# Designing a nanobody against a Bacillales DUF3888 protein

Target sequence: MKKIINAVMLSMAILVPQTNDLAFAKPIQDSEQLRVDDMLMLFMTPNIYEAIGDYYYPNILKVKPEIEPWHISVIDTHRVNGFRGFVFSITVEVEPSLGHHVPVGKDHLTFRVSVGPSVRLINHNHIASYGLPSELQEWAVR

Starting nanobody: QVQLQESGGGLVQAGGSLRLSCAASGSDEPPFSMGWYRQAPGKQREFVAISGLVQTLYAGSVKGRFTISRDNAKNTVYLQMNSLEPEDTAVYYCNVYLGGEDYWGQGTQVTVSA

The predicted pose of the binder on its target:
Amino acid sequence: MKKIINAVMLSMAILVPQTNDLAFAKPIQDSEQLRVDDMLMLFMTPNIYEAIGDYYYPNILKVKPEIEPWHISVIDTHRVNGFRGFVFSITVEVEPSLGHHVPVGKDHLTFRVSVGPSVRLINHNHIASYGLPSELQEWAVR
Amino acid sequence: QVQLQESGGGLVQAGGSLRLSCAASGSDEPPFSMGWYRQAPGKQREFVAISGLVQTLYAGSVKGRFTISRDNAKNTVYLQMNSLEPEDTAVYYCNVYLGGEDYWGQGTQVTVSA
């Protein structure tokens, strides 16, 4: 009987962290995957700015917010069609800002990416709104 | 290493104009934002104006009188200050946000006499 194997399997199960926590962990070292993800976010910047701008301006803010590159996180990707299908779904978390680093909210954006290239916003989920300091209150639409 | 060169301060009578400039050098990365803060004697440093990628903001006290602009080819930010008031007297600091870091100029004195 392999009691050692059972103990090892139980230990491995205990040591595996929750995948949801790992999906939101910030990187602590460089990698090829991090560089590729960062470059992808730069290429998607126009689409992200458009979606965030359309949500916040002019109905919430009197200006379009800024989006700093390190405040964009890829939280999900998958192929819509089977293996080697070139229709993708990507969801990003964005924390837009006003002025000097003042966050205004948190949003999840889901894009459909396909040949063309075609990048289409298919879902905008507003997660949180943050209050503004007194010196920036004039830029809120109430 | 990022270096900031500020210029354009001085003494002016109320109602006059000054133009501040700040050139950033020493980095291949373009600035994300460039802006101006000021500090009057005995007061905390306060926001004046900022120019980001898509937004331009002004403090309420200077809106309509001051104009921020950028020359991205020179990595230089300008502050055109019109209709100056004695309350605008302060040391003006350039701020540059670049590579996730804030950089500050040494400051330039602006004095507006009554």
């Amino acid at each position: 009987m392999k009691k050692i194997i059972n103990a090892v399997m139980l230990s491995m199960a205990i040591l595996v962290p929750q995948t949801n926590d790992l999906a939101f962990a910030k990187p602590i070292q460089d990698s090829e995957q991090l560089r590729v993800d960062d470059m992808l976010m730069l290429f998607m910047t126009p689409n992200i700015y458009e979606a965030i701008g359309d949500y916040y301006y002019p109905n919430i803010l009197k200006v379009k917010p800024e989006i700093e590159p390190w405040h964009i996180s890829v939280i999900d990707t998958h192929r819509v069609n089977g293996f080697r299908g070139f229709v993708f779904s990507i969801t990003v978390e964005v924390e837009p800002s006003l002025g000097h680093h003042v966050p205004v909210g948190k949003d999840h954006l889901t894009f459909r990416v396909s040949v063309g290239p075609s990048v289409r916003l298919i879902n905008h989920n507003h997660i949180a709104s943050y209050g503004l300091p007194s010196e920036l209150q004039e830029w809120a639409v109430r | 290493q990022v270096q900031l060169q500020e210029s354009g301060g001085g003494l002016v009578q109320a109602g006059g104009s000054l133009r501040l400039s700040c050139a950033a050098s020493g980095s291949d990365e373009p600035p994300f934002s460039m802006g101006w803060y000021r500090q009057a004697p005995g007061k905390q440093r306060e926001f004046v104006a900022i120019s980001g990628l898509v937004q331009t903001l002004y403090a309420g006290s200077v809106k309509g009188r001051f104009t921020i602009s950028r020359d991205n080819a020179k990595n230089t930010v300008y502050l055109q200050m019109n209709s100056l008031e004695p309350e605008d007297t302060a040391v003006y600091y350039c701020n540059v946000y670049l590579g996730g870091e804030d950089y500050w100029g040494q400051g330039t004195q602006v004095t507006v006499s009554a």

The target is a DUF3888 domain-containing protein from Bacillales, possibly just one domain of it. The site consists of loop residues K62 to W70, L98 to H101, E135 and L136, with Y49, E138 and W139 in helices. Numbering runs sequentially along each chain and follows no antibody scheme.

All structures and outcomes here are computed, and none has been checked by experiment. Each variant is built on, and compared with, the best so far, called the working design. Changes are always in the binder.

## Variant 1

Problem: Comment on whether F32Y with Y97F favours predicted binding.

Solution: The pair disfavours predicted binding. In CDR1, F32 lies along target E66 to P69, whereas tyrosine touches only P69 and W70. In CDR3, removing the Y97 hydroxyl costs a hydrogen bond to target W70, and contact with E68 goes too. Either loss could matter.

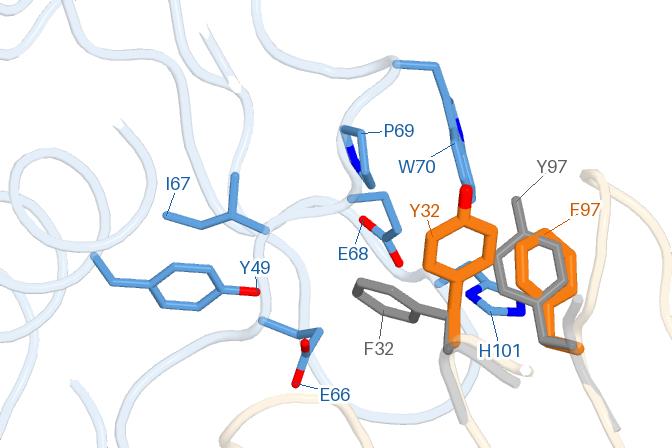
F32Y and Y97F near target E66 to W70, with old side chains gray, new ones orange and target residues blue. The close-ups each come from a single predicted structure, whose polar contacts are dashed; the description keeps to bonds found in a majority of the models.

## Variant 2

Problem: Do L57F, Y58F and G100D make the modelled binding weaker?

Solution: Yes, much weaker. In CDR2, F57 leaves the leucine's hydrophobic partners, target L98 and W139, and lies along V63 to E66. Binder V54 and Q55 lose packing against that stretch, perhaps crowded by the ring. F58 remains marginal, and D100 gains a hydrogen bond to target W70 without rescuing the variant.

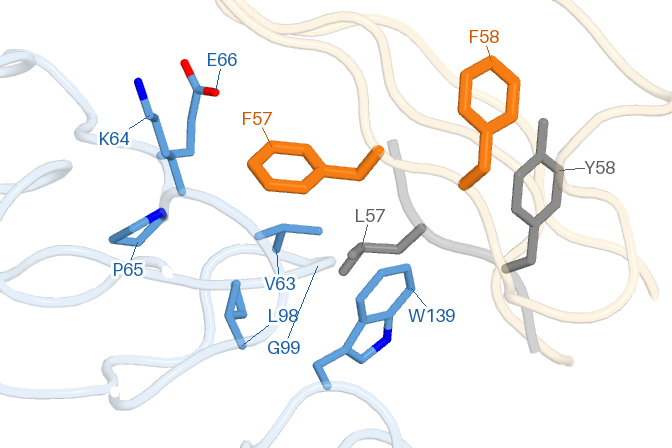
L57F and Y58F with target V63 to E66, L98 and W139.

## Variant 3

Problem: Verdict on Q55S with L57V?

Solution: Predicted to be beneficial. Serine gives up glutamine's reach to target S97, L98 and G99, but keeps the bonds to K64 and E66, touches V63 and adds a hydrogen bond to E66. V57 retains only target W139, which binder Y58 now packs against and bonds to through its backbone. Smaller side chains may let CDR2 settle closer. This becomes the working design.

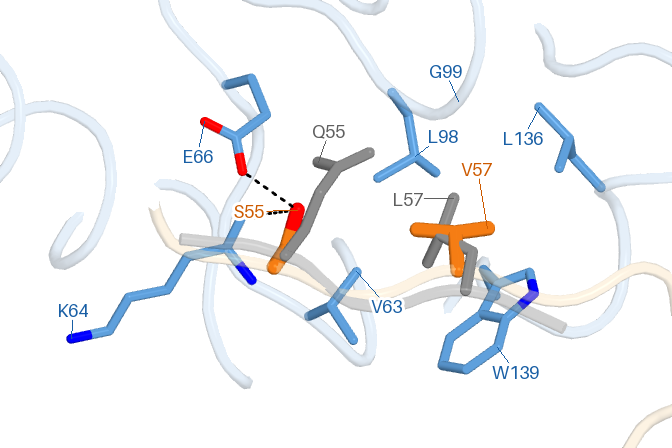
Q55S and L57V among target V63, K64, E66, L98 and W139.

## Variant 4

Problem: Do I50Q and S55T favour or disfavour computed binding?

Solution: They strongly disfavour computed binding. Q50, in CDR2, gains a hydrogen bond to the target G99 backbone but loses isoleucine's contact with H100. T55 keeps a hydroxyl yet loses serine's extra bond to target E66, possibly because its methyl group restricts how it can turn.

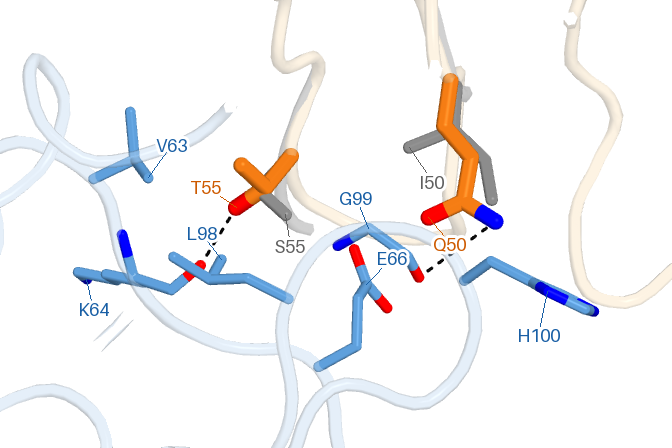
S55T and I50Q near target E66, G99 and H100.

## Variant 5

Problem: Is the binder predicted to be weaker with L53Q, T56N and Y58S?

Solution: No, it is predicted to be stronger. Q53 keeps leucine's packing on target Y49 and backbone bond to E66, and position 56 stays peripheral. S58 sheds the ring's packing on target W139 but preserves the backbone bond. Binder K63 also comes near target K62, a like charge, so the contacts do not explain the gain. All three changes enter the working design.

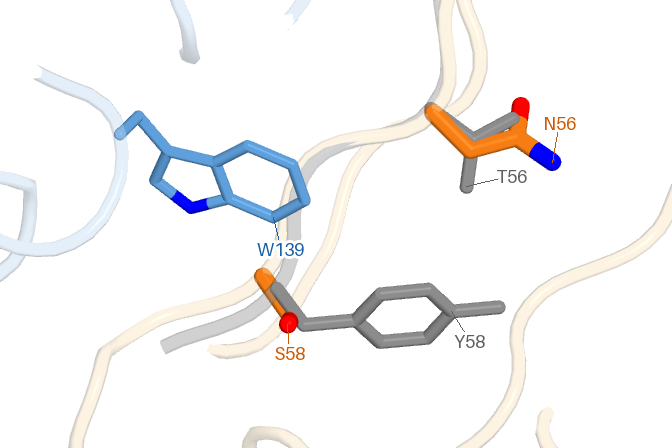
Y58S and T56N beside target W139.

## Variant 6

Problem: What is the verdict on V57F, Y97V and G100D?

Solution: Highly detrimental in the prediction. F57 adds target G99 and L136 to valine's L98 and W139, but binder S55 loses V63 and its extra bond to E66, again suggesting crowding. V97 loses tyrosine's contact with target E68 and bond to W70, while D100 moves against W70.

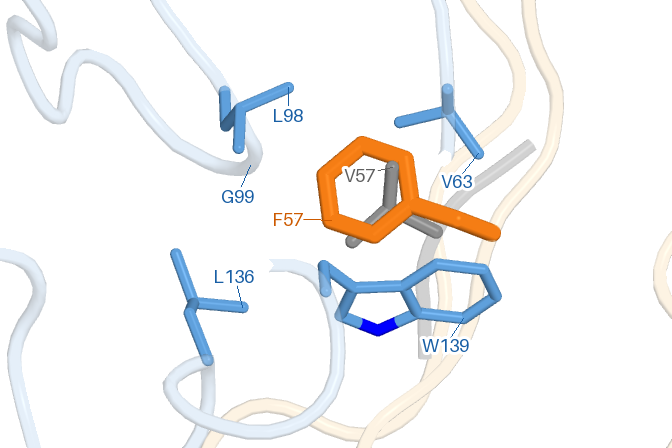
V57F with target V63, L98, G99, L136 and W139.

## Variant 7

Problem: Comment on the modelled effect of G52D with G100A.

Solution: It strongly disfavours modelled binding. The glycines only graze target E66 and W70, respectively, and the variant has no reliable pose from which to read new contacts. A side chain at 52 may not fit, and aspartate would also bring negative charge near E66.

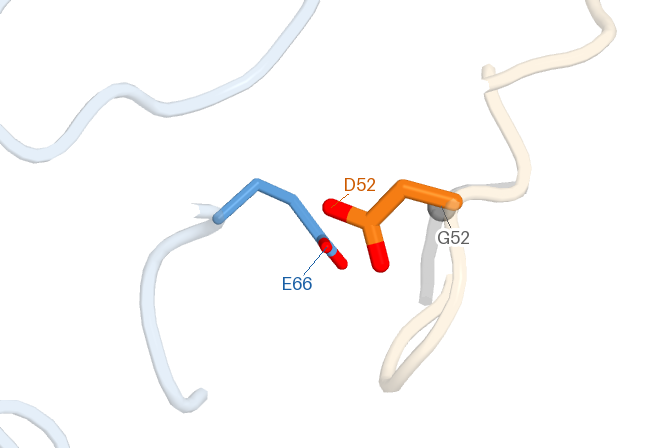
G52D beside target E66, with the variant laid onto the earlier design's pose.

## Variant 8

Problem: Do Q53F, S55Q and N56I weaken predicted binding?

Solution: Yes, the predicted loss is large. F53 makes the same contacts as glutamine, and I56 stays at the margin. The clearest difference is at 55, where glutamine reaches target S97 to G99 again but gives up V63 and serine's extra bond to E66.

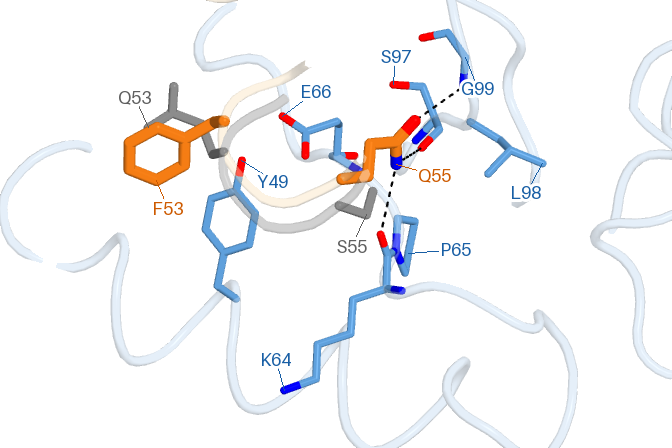
S55Q and Q53F with target Y49, K64 to E66 and S97 to G99.

## Variant 9

Problem: Verdict on F32Y, G52N and G99A?

Solution: Computed to be very detrimental. Y32 gains hydrogen bonds to target Y49 and the I67 backbone, N52 gains one to E66, and A99 loses glycine's faint contact with W70. However, binder V54 and S55 both lose their backbone bonds to target E66, and the serine's extra bond goes too. The new bonds seem a poor exchange for the old ones.

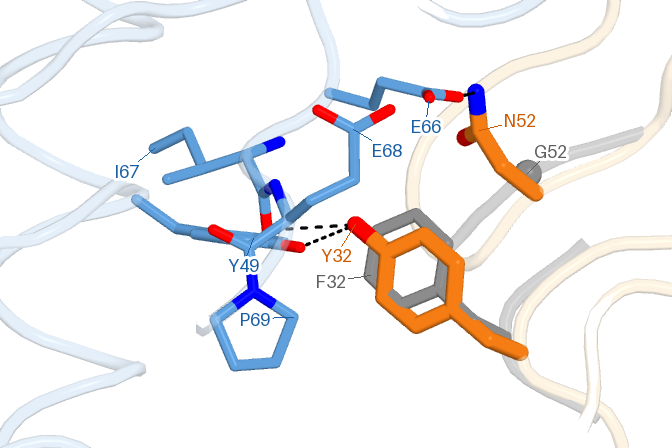
F32Y and G52N near target Y49 and E66 to P69.

## Variant 10

Problem: Does G99F with E101D favour or disfavour predicted binding?

Solution: It does neither, leaving the prediction about level. F99 rests on target P69, where glycine only brushed W70, and neither acid at binder 101 makes a lasting contact. This edge of CDR3 appears tolerant. Neither change is kept.

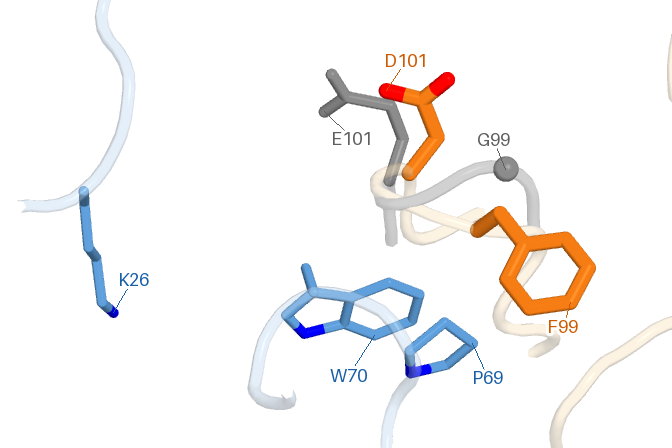
G99F and E101D with target K26, P69 and W70.

## Variant 11

Problem: Do S58Q and Y97M make this a weaker binder in the model?

Solution: No, modelled binding is about unchanged. Q58 keeps the backbone bond to target W139. Flexible methionine covers target E68, W70 and H101 as tyrosine does, without the hydrogen bond to W70, which therefore looks dispensable. The working design stays as it is.

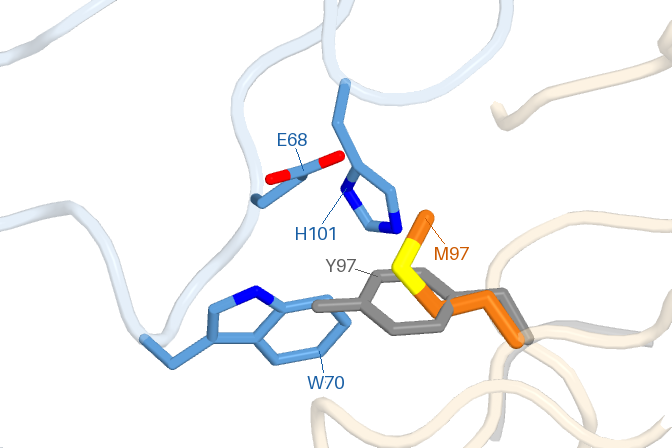
Y97M against target E68, W70 and H101.

## Variant 12

Problem: What is the verdict on S55Q, V57L and G100P?

Solution: Predicted to be detrimental. Q55 again reaches target S97 to G99, but loses V63, the K64 backbone bond and the extra bond to E66. L57 keeps target W139 and loses L98, while P100 gains packing on W70. The result fits a preference for small residues at 55 and 57, though proline could also distort CDR3.

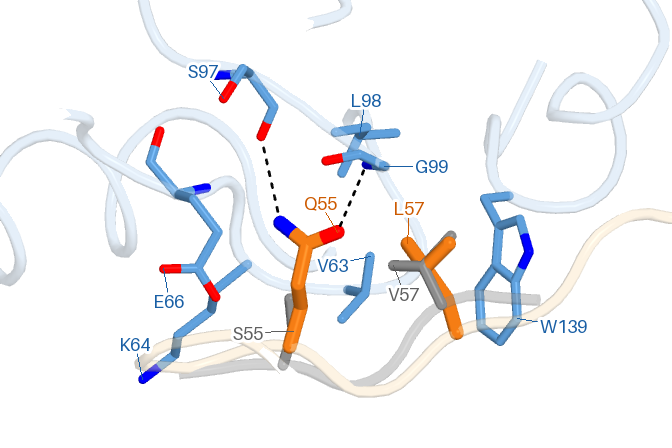
S55Q and V57L among target V63, K64, E66, S97 to G99 and W139.

## Variant 13

Problem: Comment on whether G52N, N56S and A59R favour computed binding.

Solution: They disfavour computed binding by a wide margin. S56 stays peripheral, and R59 gains contact with target E135. N52 again bonds to target E66, while binder Q53 and V54 lose their backbone bonds to it. As in variant 9, the asparagine appears to displace the CDR2 backbone.

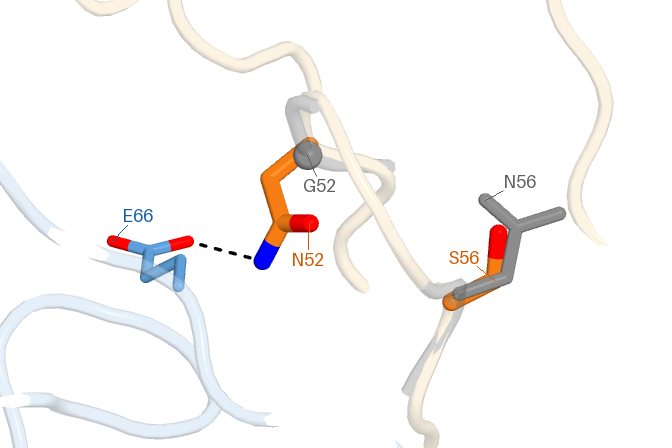
G52N and N56S with target E66.

## Variant 14

Problem: Is binding expected to weaken with V57L and S58Y?

Solution: Yes, it is expected to weaken. L57 touches the same target residues as valine, L98 and W139, and Y58 adds packing on W139. Meanwhile binder G60 loses its backbone bond to target E135, and Q53 loses Y49. Added bulk may shift the loop.

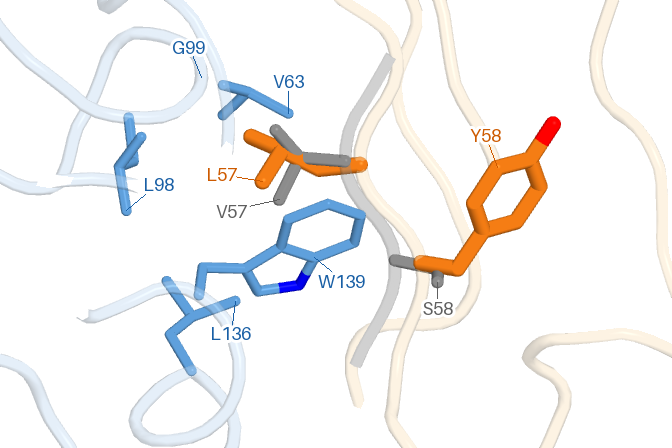
V57L and S58Y near target L98, L136 and W139.

## Variant 15

Problem: Verdict on Q53L with S58Y?

Solution: Detrimental, according to the prediction. L53 matches glutamine's contacts with target Y49 and E66, and Y58 again adds packing on W139, so the contacts offer no explanation. Because this undoes variant 5 except for N56, that asparagine alone seems unable to deliver the earlier gain.

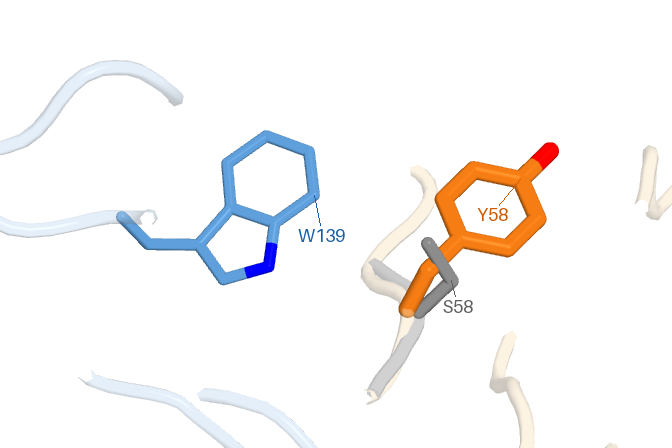
S58Y beside target W139.

## Variant 16

Problem: Do I50R, S58L and D102Y favour or disfavour modelled binding?

Solution: They disfavour modelled binding. R50 keeps target G99 and exchanges H100 for H101, and L58 adds packing on W139. In CDR3, Y102 still touches target H101 but loses aspartate's hydrogen bonds to both histidines. A carboxylate suits such partners, so this is one plausible cost.

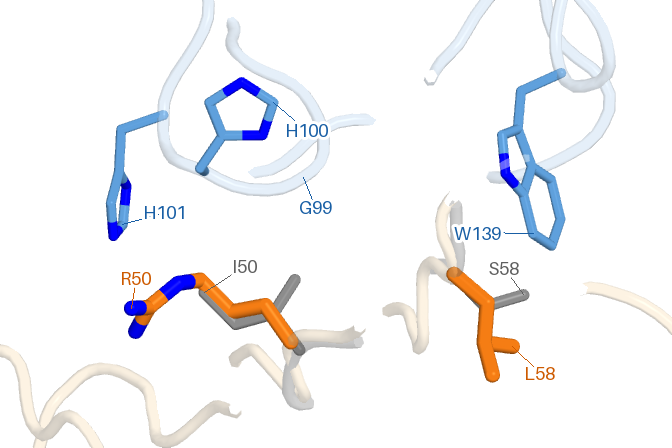
S58L and I50R with target G99 to H101 and W139.

## Variant 17

Problem: Do I50V and Y97N make predicted binding weaker?

Solution: No, predicted binding is stronger. V50 keeps target G99 and lets go of H100. N97 keeps only packing on target W70, giving up E68, H101 and the hydrogen bond. Binder F32 gains target W70 and loses E66, perhaps using space the tyrosine vacates, although the contacts do not clearly account for the gain. Both changes enter the working design.

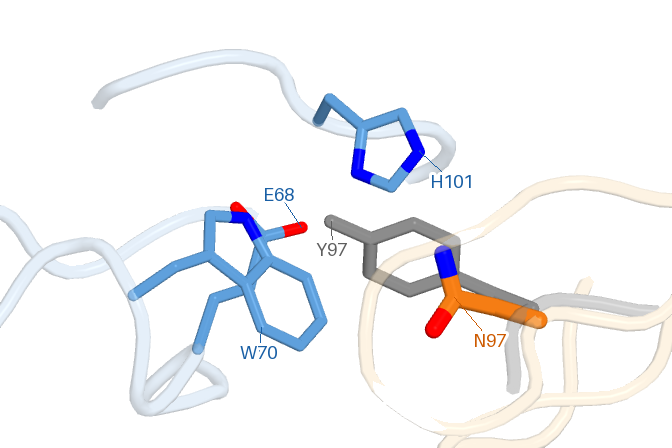
Y97N with target E68, W70 and H101.

## Variant 18

Problem: What is the verdict on F32Y with S55N?

Solution: Computed to be detrimental. Y32 keeps target P69 and W70 but loses I67 and E68. N55 packs on target E66 without making serine's extra hydrogen bond, and binder W104 loses target H100. Either change could be responsible.

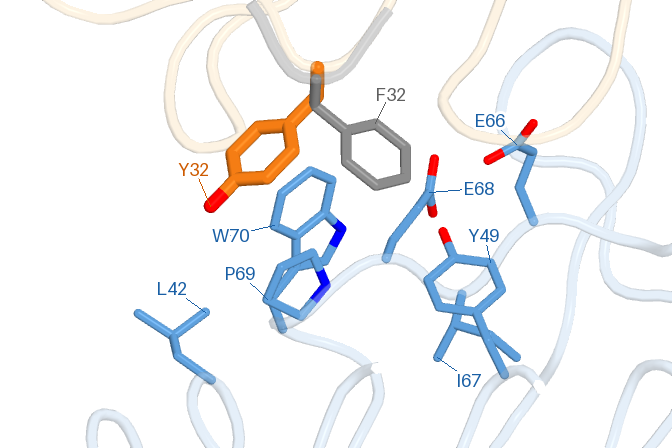
F32Y near target Y49 and E66 to W70.

## The resulting design

Variant 17 is the best overall, with a confidently modelled interface and far better predicted binding than the start. It carries I50V, L53Q, Q55S, T56N, L57V, Y58S and Y97N.

Final sequence: QVQLQESGGGLVQAGGSLRLSCAASGSDEPPFSMGWYRQAPGKQREFVAVSGQVSNVSAGSVKGRFTISRDNAKNTVYLQMNSLEPEDTAVYYCNVNLGGEDYWGQGTQVTVSA

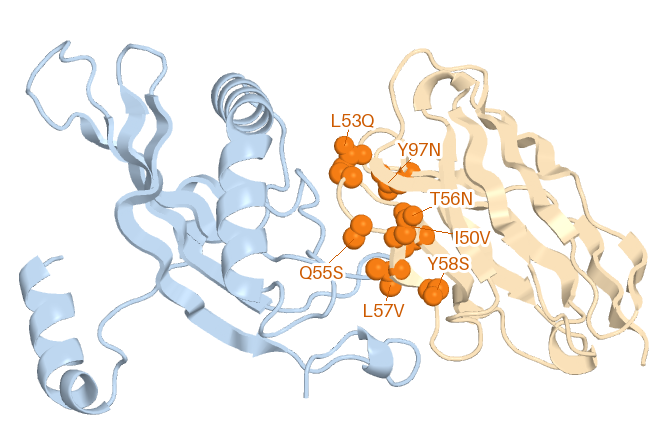
The final complex, with the target pale blue, the binder pale orange and side chains that differ from the start as orange spheres.

## What this target wants

Every variant combines changes, so preferences at single positions are inferences.

The predictions favour a compact CDR2 whose backbone at 53, 54 and 55 bonds to target E66. Glycine at 52 appears to leave room for this, and serine at 55 adds a bond that threonine, asparagine and glutamine all miss. Binder Q53 and V54 cover target Y49. Small hydrophobic valines suit 50 and 57, against target G99 and W139. The backbones of S58 and G60 hold target W139 and E135, with no evident need for bulk at 58.

Elsewhere, the predictions favour phenylalanine at 32 along target I67 to W70, and asparagine at 97 is enough beside W70. Binder D102 offers a carboxylate to target H100 and H101, while framework Y37 and W104 set aromatic rings against H100.

The choices to avoid are those seen in poorer predictions: aspartate or asparagine at 52, tyrosine at 32, long polar residues at 50, larger side chains at 55 or 57, and replacements for binder G100. Above all, the predictions do not reward new contacts that cost the CDR2 backbone its hold on target E66.